# Designing a minibinder against a DUF4189 domain-containing protein

A phenylalanine on a strand stands out at this site on a DUF4189 domain-containing protein from Hyphomicrobiales, with loop prolines nearby and charged residues farther along.

Target sequence: MVSRFAFAATAMLALSSGASAQGQGPVGIAFVEAPEMSSGVCTAGNPDAGFACARAKCMESGAQARDCLRVAWCFPSGWSVDVFMQHREGPHWHEYSCGWQTREAAMKAAEVKCDPGLNEHLIECTAVRVWDPQGAETDVQ

Starting 94-residue minibinder: MSEELEKYLEEFRKFAEEHEGKTLSEEEISEFRSRTFEEFLPLYAEAKKDGVPFFLVIIDGKTIGDDVTYVIRVLIFDEDGEVVRELKVTVRER

The two are predicted to dock like this:
């Protein structure tokens, strides 16, 4: 008995109703960072929920809520990248970019941001973290 | 649905002009962010049914000293993926 057609067709008709909107609608992604201490990333249906979730994660390693800054929100979430930057005189920071349709687009955005001709003041500029549209971290490669 | 979208964009523009570069409390920024997003959602859902334009709401924060600067944007894309409208407001959080 082989019945692979048992799953495919019927689900498509049901998805045109409110059921598909409930579990499969677009989500946003929120980033929170305590400079030089920690960060948090969450997907959510609205920015307040996303930032609250991300702030809680930022605080798990000891950062206080007021140190965990709301730094980015994109809806739809798309692919996201964290670019680490360090000025030749010492200061360092992260810049986040989200909402990209593909991983490759997000990585290209990081490459453009790190163009050496635009960043002669930096001693380091590199993508260090990548998230998929569901907020799962993947390897930078 | 362009009439409703144009009205939303005009109201956003007026709000942005009033608050550009001002310092707001965390509560004021949260209320603005939530209202902007909630007003955006039905327009996004309607535009998505028509296929285009595609909308993206982006909120960026940067720390400068003790201040955090937010840029809140609404982007409208055409069928080719080009940005055809961008509205933004820049505010600081104390």
């Amino acid at each position: 008995m082989v019945s692979r057609f048992a799953f495919a067709a019927t689900a498509m008709l049901a998805l045109s109703s409110g059921a598909s909107a409930q579990g499969q609608g677009p989500v946003g992604i929120a980033f929170v960072e305590a400079p030089e201490m920690s960060s948090g990333v969450c997907t959510a249906g609205n920015p307040d929920a996303g930032f609250a979730c991300a702030r809680a994660k930022c605080m798990e390693s000891g950062a206080q809520a007021r140190d965990c800054l709301r730094v980015a929100w994109c809806f739809p979430s798309g692919w996201s990248v964290d670019v680490f930057m360090q000025h030749r005189e010492g200061p360092h920071w992260h810049e986040y970019s989200c909402g990209w349709q593909t991983r490759e687009a997000a990585m290209k955005a990081a490459e453009v941001k790190c163009d050496p001709g635009l960043n002669e003041h930096l001693i380091e500029c590199t993508a260090v973290r990548v998230w998929d549209p569901q907020g799962a971290e993947t390897d930078v490669q | 649905m362009s009439e409703e979208l144009e009205k939303y964009l005009e109201e956003f523009r007026k709000f942005a002009e009033e608050h550009e570069g001002k310092t707001l409390s965390e509560e004021e920024i949260s209320e603005f962010r939530s209202r902007t997003f909630e007003e955006f959602l039905p327009l996004y859902a309607e535009a998505k049914k028509d296929g285009v334009p595609f909308f993206l709401v982006i909120i960026d924060g940067k720390t400068i000293g003790d201040d955090v600067t937010y840029v809140i944007r609404v982007l409208i894309f055409d069928e080719d993926g080009e940005v055809v409208r961008e509205l933004k407001v820049t505010v600081r959080e104390r």

All structures and binding outcomes here come from computation, not experiment. Each mutant is made from, and compared with, the parent sequence, meaning the best design so far.

## 1. Glu26Gln and Leu41Tyr

What happens when Glu26Gln and Leu41Tyr are combined in the binder's second helix? Glu26 forms salt bridges with target Arg55 and Arg70, while Leu41 rests against target Phe75.

The pair is predicted to be harmful and is dropped. The mutant cannot be placed reliably on the target. Lost charge pairing or crowding at Phe75 could be responsible.

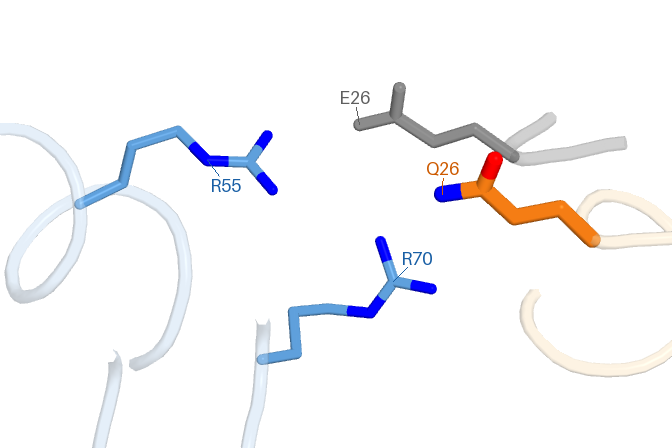
Glu26Gln is shown with the old side chain in gray, the new one in orange, and target Arg55 and Arg70 in blue. Dashes in these pictures mark polar contacts in a single prediction; the text counts only contacts that most of the models share.

## 2. Phe37Leu

How does Phe37Leu fare? From the second helix, the binder's ring touches target Gly45, Asn46, Pro47, Trp73 and Phe75.

Predicted affinity is lower, so Phe37 stays. No dependable bound structure emerges, but leucine is probably too small to span the target's loop and strand.

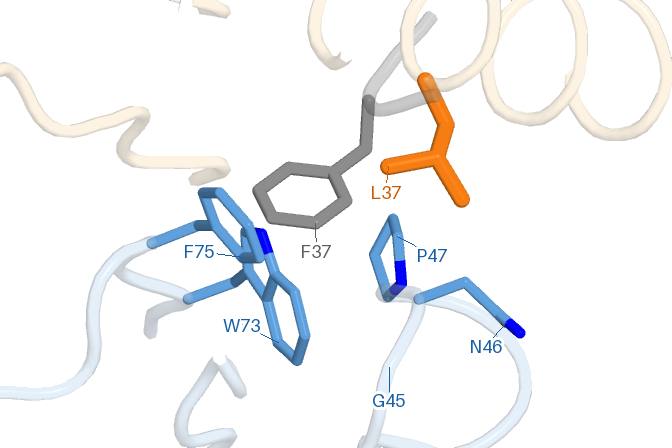
Phe37Leu is shown among target Gly45, Asn46, Pro47, Trp73 and Phe75.

## 3. Leu56Lys

What does Leu56Lys do on the binder's first strand? Leu56 lies against target Phe75, Pro76 and Gly99.

The mutation is predicted to impair binding and is discarded. Its contacts are uncertain, though a charge would likely be costly on this nonpolar patch.

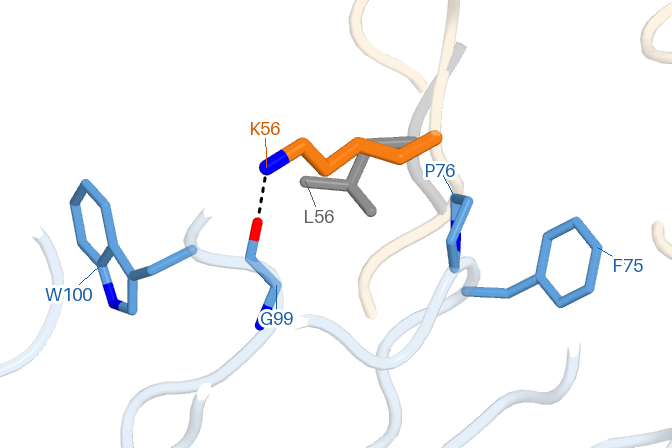
Leu56Lys appears with target Phe75, Pro76, Gly99 and Trp100.

## 4. Tyr44Glu

What follows from Tyr44Glu in the second helix? The binder's tyrosine covers target Pro26, Phe75 and Pro76.

This mutant is inferior by the score, and Tyr44 remains. The complex is not modelled with confidence, but glutamate is presumably a poor partner for these nonpolar rings.

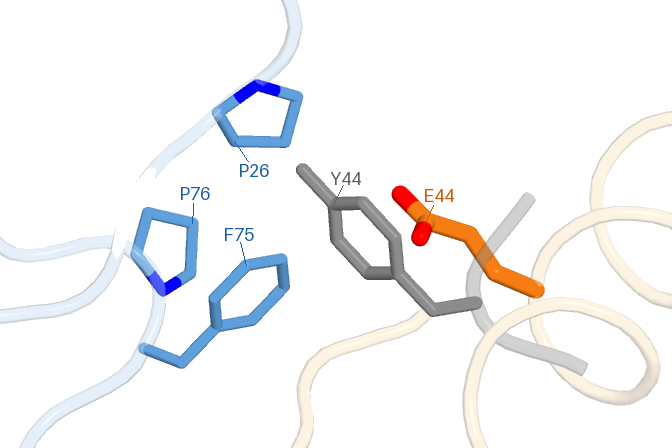
Tyr44Glu is laid onto the parent's pose beside target Pro26, Phe75 and Pro76.

## 5. Tyr44Ile

What about a nonpolar replacement, Tyr44Ile? The same contacts with target Pro26, Phe75 and Pro76 are at stake.

Predicted affinity is again lower, and the parent sequence stands. There is no trustworthy placement to inspect, but the result suggests that the ring's reach or flat shape matters as well as its hydrophobicity.

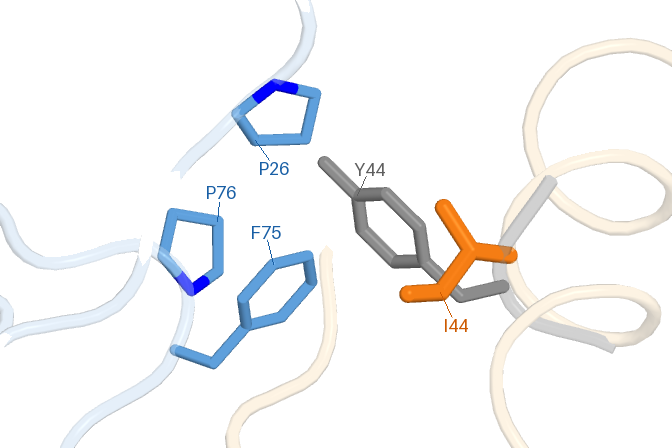
Tyr44Ile is overlaid on the parent's pose near target Pro26, Phe75 and Pro76.

## 6. Ile59Met

Does Ile59Met alter the first strand's fit? Binder Ile59 leans on target Trp73, and their backbones are hydrogen bonded.

The mutation is predicted to be harmless but brings no gain, so Ile59 is retained. Methionine keeps both interactions, which suggests some freedom in nonpolar shape here.

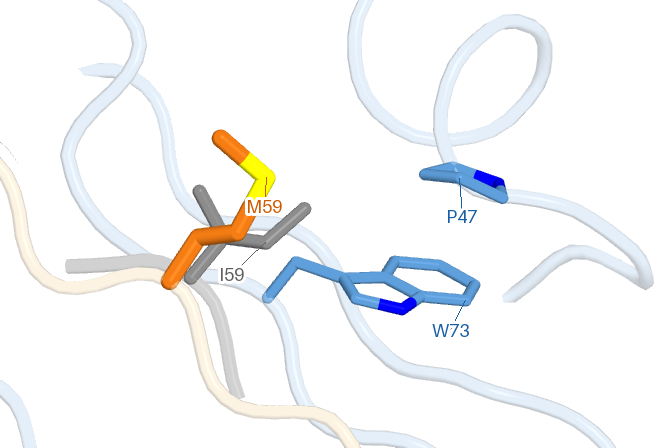
Ile59Met is drawn with target Pro47 and Trp73.

## 7. Leu41Trp

How does the second helix respond to Leu41Trp? The binder's leucine contacts target Phe75.

The mutation is predicted to be harmful and is left behind. No reliable docking results, as with the earlier pair containing Leu41Tyr. A large ring may not fit beside Phe75.

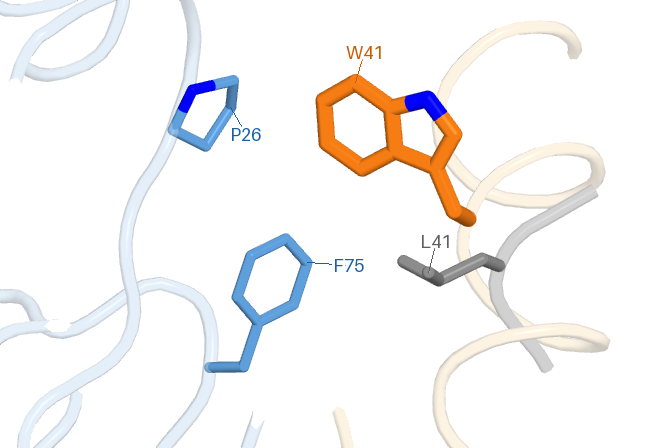
Leu41Trp is shown near target Pro26 and Phe75.

## 8. Val57Leu

What is the effect of Val57Leu? On the binder's first strand, Val57 shares a backbone hydrogen bond with target Phe75.

It is predicted to improve binding, and Leu57 enters the parent sequence. The backbone bond persists. Elsewhere, binder Glu26 loses its salt bridge to target Arg55 and its packing against Arg70, and binder Val68 leaves target Leu69. These contacts do not explain the gain.

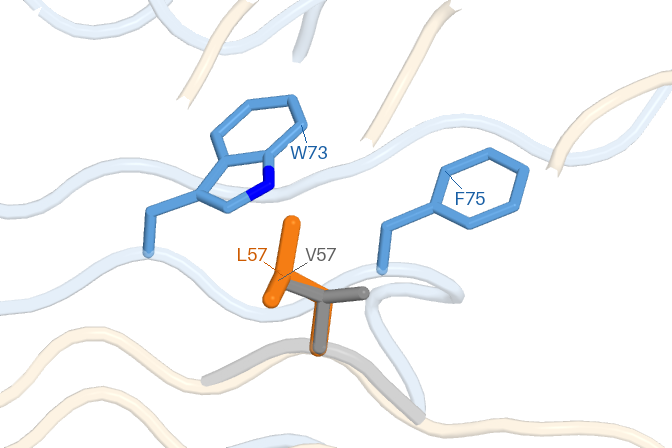
Val57Leu appears beside target Trp73 and Phe75.

## 9. Tyr44Leu

How does Tyr44Leu behave in this new parent sequence? Binder Tyr44 still meets target Pro26, Phe75 and Pro76.

Predicted affinity is far lower, so tyrosine is kept. The bound arrangement is uncertain. Together with glutamate and isoleucine, leucine points to a need for a broad ring against the prolines.

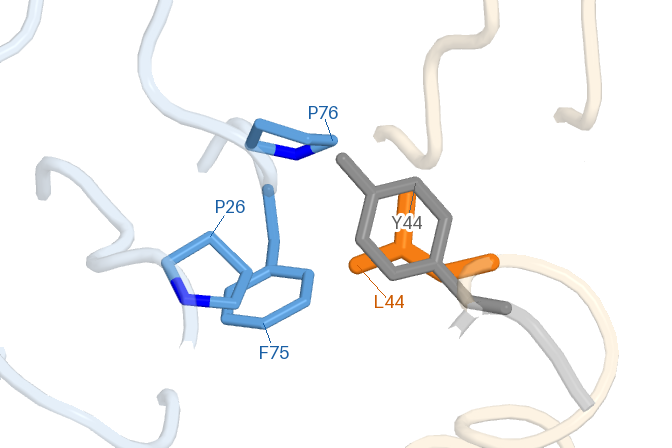
Tyr44Leu is drawn with target Pro26, Phe75 and Pro76.

## 10. Phe54Ala and Gly61Val

What do Phe54Ala and Gly61Val do together on the binder's first strand? Phe54 touches target Pro76 and Gln101, while Gly61 hydrogen bonds to the backbone of target Val71.

The mutant is far superior by the score, and both mutations are carried forward. Ala54 has no lasting target contact, whereas Val61 keeps the backbone bond and settles against target Arg70 and Val71. Binder Tyr70 gains a hydrogen bond to target Arg70, and binder Arg33 leaves target Phe51. Valine's added packing and preference for strands may help, but neither mutation is tested alone.

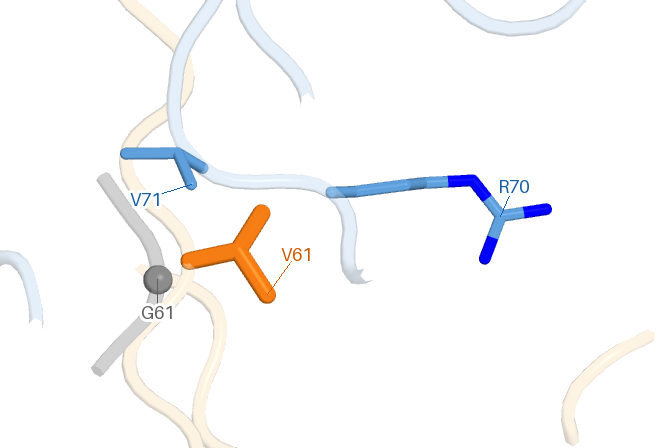
Gly61Val is shown with target Arg70 and Val71.

## 11. Phe55Tyr

Does adding a hydroxyl through Phe55Tyr matter? This residue of the binder's first strand only grazes target Phe75 and Pro76.

Predicted affinity is about the same, and Phe55 stays. Tyrosine makes equally faint contact, so the hydroxyl probably finds little to engage.

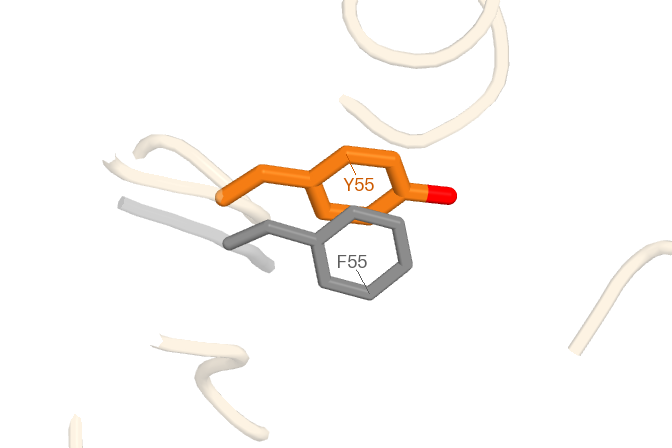
Phe55Tyr is shown with no target residue close enough to draw.

## 12. Glu11Lys

What comes of reversing a charge with Glu11Lys? Glu11, in the binder's first helix, has no persistent contact with the target.

The mutation is predicted to be helpful and joins the parent sequence. Lys11 makes no steady contact either. Binder Arg33 trades target Pro47 for Phe51 and Arg70, and binder Tyr70 loses its hydrogen bond to target Arg70. Any effect seems indirect, and the contacts leave its cause unclear.

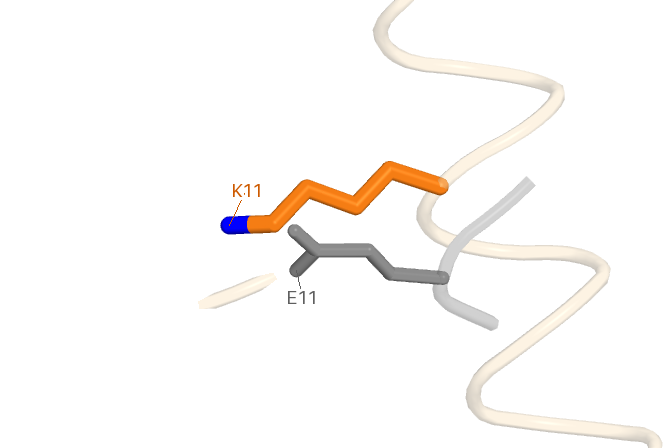
Glu11Lys appears with no target residue within drawing range.

## 13. Leu57Ile and Ile58Val

How do the neighboring mutations Leu57Ile and Ile58Val fare? Binder Leu57 pairs its backbone with target Phe75, and Ile58 sits against target Cys74.

Together they are predicted to impair binding, and neither is kept. Both contacts survive, and binder Arg33 regains target Pro47, but binder Phe40 loses target Phe75. Looser packing around Phe75 may be the cost, though either mutation could cause it.

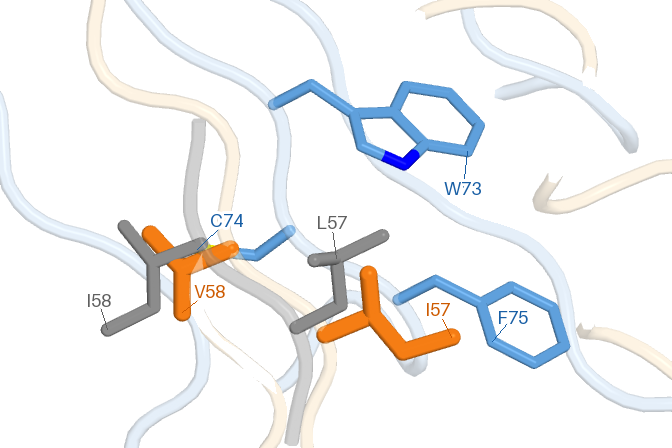
Leu57Ile and Ile58Val are drawn with target Trp73, Cys74 and Phe75.

## 14. Arg33Glu

What does Arg33Glu do in the second helix? Binder Arg33 forms a salt bridge with target Asp48 and lies against Phe51 and the like-charged Arg70.

The mutant is far inferior by the score and is set aside. Glu33 forms a salt bridge with target Arg70, to which binder Tyr70 also hydrogen bonds, but the Asp48 and Phe51 contacts vanish. Those apparently matter more, and Asp48 may repel the new acid.

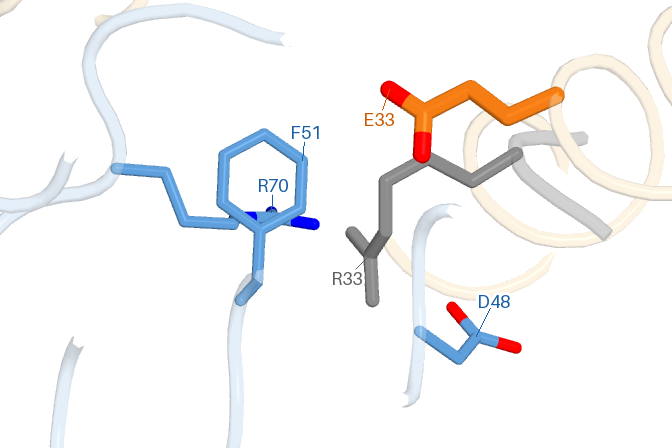
Arg33Glu is shown among target Asp48, Phe51 and Arg70.

## 15. Thr63Arg

What changes with Thr63Arg on the first strand? The binder's threonine touches target Leu69.

The mutation is predicted to be harmless, without benefit, so Thr63 remains. The binder shifts, and Arg63 keeps the Leu69 contact while hydrogen bonding to the backbone of target Arg70. Restraining a long, flexible side chain may offset that bond.

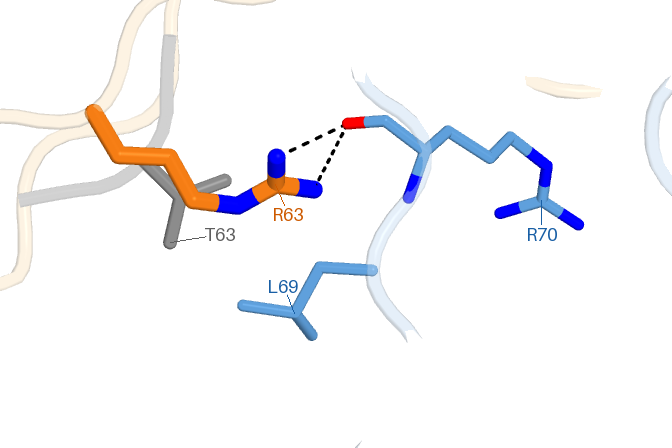
Thr63Arg appears near target Leu69 and Arg70, with the old binder laid onto the new pose.

## 16. Arg33Phe

How does a ring compare, in Arg33Phe? The binder's arginine pairs with target Asp48 and contacts Phe51 and Arg70.

Predicted affinity is lower, and Arg33 stays. In a shifted complex, Phe33 rests on target Pro47, Asp48 and Phe51, while binder Ser30 and Tyr70 gain hydrogen bonds to target Asp48 and Arg70, respectively. As with glutamate, losing the Asp48 salt bridge is a likely cost.

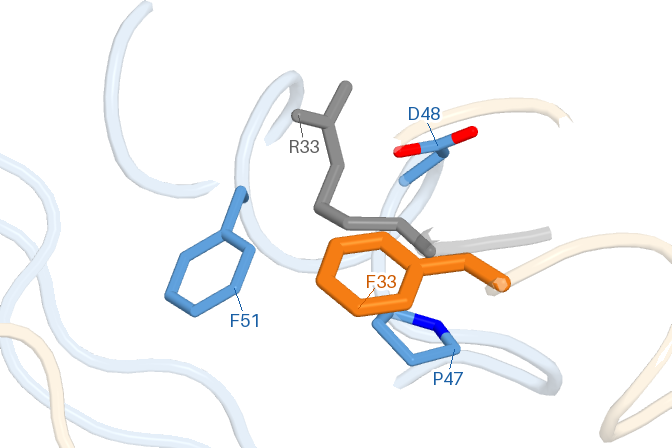
Arg33Phe is shown by target Pro47, Asp48 and Phe51, with the old binder overlaid on the new pose.

## 17. Phe37Tyr and Tyr44Leu

What results from combining Phe37Tyr and Tyr44Leu? Binder Phe37 spans target Gly45 through Pro47, Trp73 and Phe75, while Tyr44 covers Pro26, Phe75 and Pro76.

The pair is predicted to be very harmful and is rejected. The binder moves, Tyr37 hydrogen bonds to the Gly45 backbone but loses Trp73, and Leu44 misses Pro76. Binder Glu26 gains a salt bridge to target Arg70, and binder Arg33 reaches target Pro47. Tyr44Leu alone fares very poorly in an earlier parent sequence, so it could explain the drop, leaving the effect of Phe37Tyr unknown.

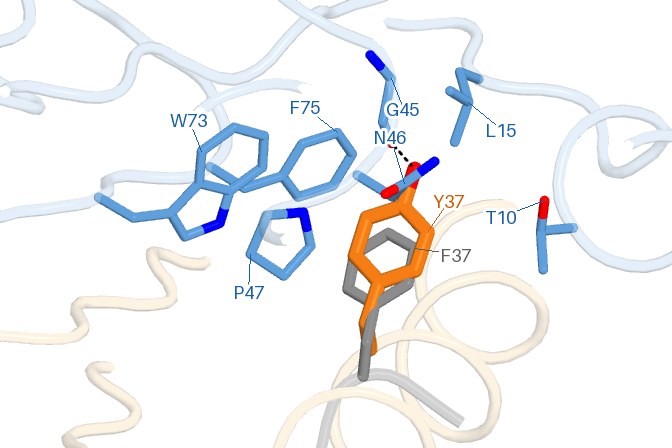
Phe37Tyr is drawn with target residues including Gly45, Pro47, Trp73 and Phe75, with the old binder laid onto the new pose.

## 18. Ala54Lys

Where does Ala54Lys lead? The alanine, on the binder's first strand, just brushes target Gln101.

The mutation is predicted to impair binding, so Ala54 is kept. Lys54 finds no stable partner on the target, and the contacts offer no clear reason for the loss.

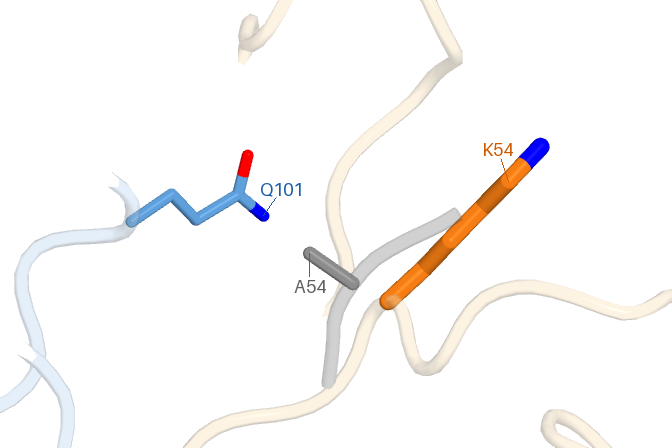
Ala54Lys appears with target Gln101.

## What this target wants

The best design is mutant 12, which carries Glu11Lys, Phe54Ala, Val57Leu and Gly61Val and has far higher predicted affinity than the start.

Final sequence: MSEELEKYLEKFRKFAEEHEGKTLSEEEISEFRSRTFEEFLPLYAEAKKDGVPAFLLIIDVKTIGDDVTYVIRVLIFDEDGEVVRELKVTVRER

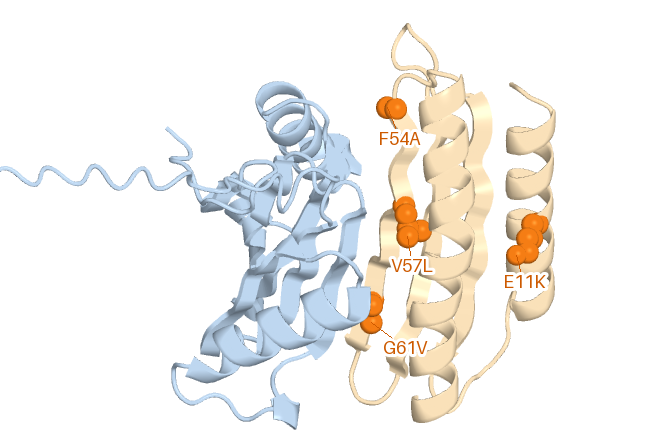
The final complex shows the target in pale blue and the binder in pale orange, with side chains that differ from the start as orange spheres.

The predictions favor a binder strand whose backbone at positions 57, 59 and 61 pairs with target Phe75, Trp73 and Val71. Nonpolar side chains suit this strand: leucine at 56 and 57, isoleucine at 58, isoleucine or methionine at 59, and valine at 61 together with alanine at 54. Positions 55 and 63 tolerate the replacements tried.

On the binder's second helix, they favor aromatic Phe37 and Tyr44 surrounding target Phe75 alongside Phe40 and Leu41, with positive Arg33 facing target Asp48. Away from the interface, Lys11 is preferred for unclear reasons.

They argue against smaller, nonaromatic residues at binder positions 37 and 44, tryptophan at 41, lysine at 54 or 56, Leu57Ile combined with Ile58Val, and giving up the salt bridge between Arg33 and target Asp48.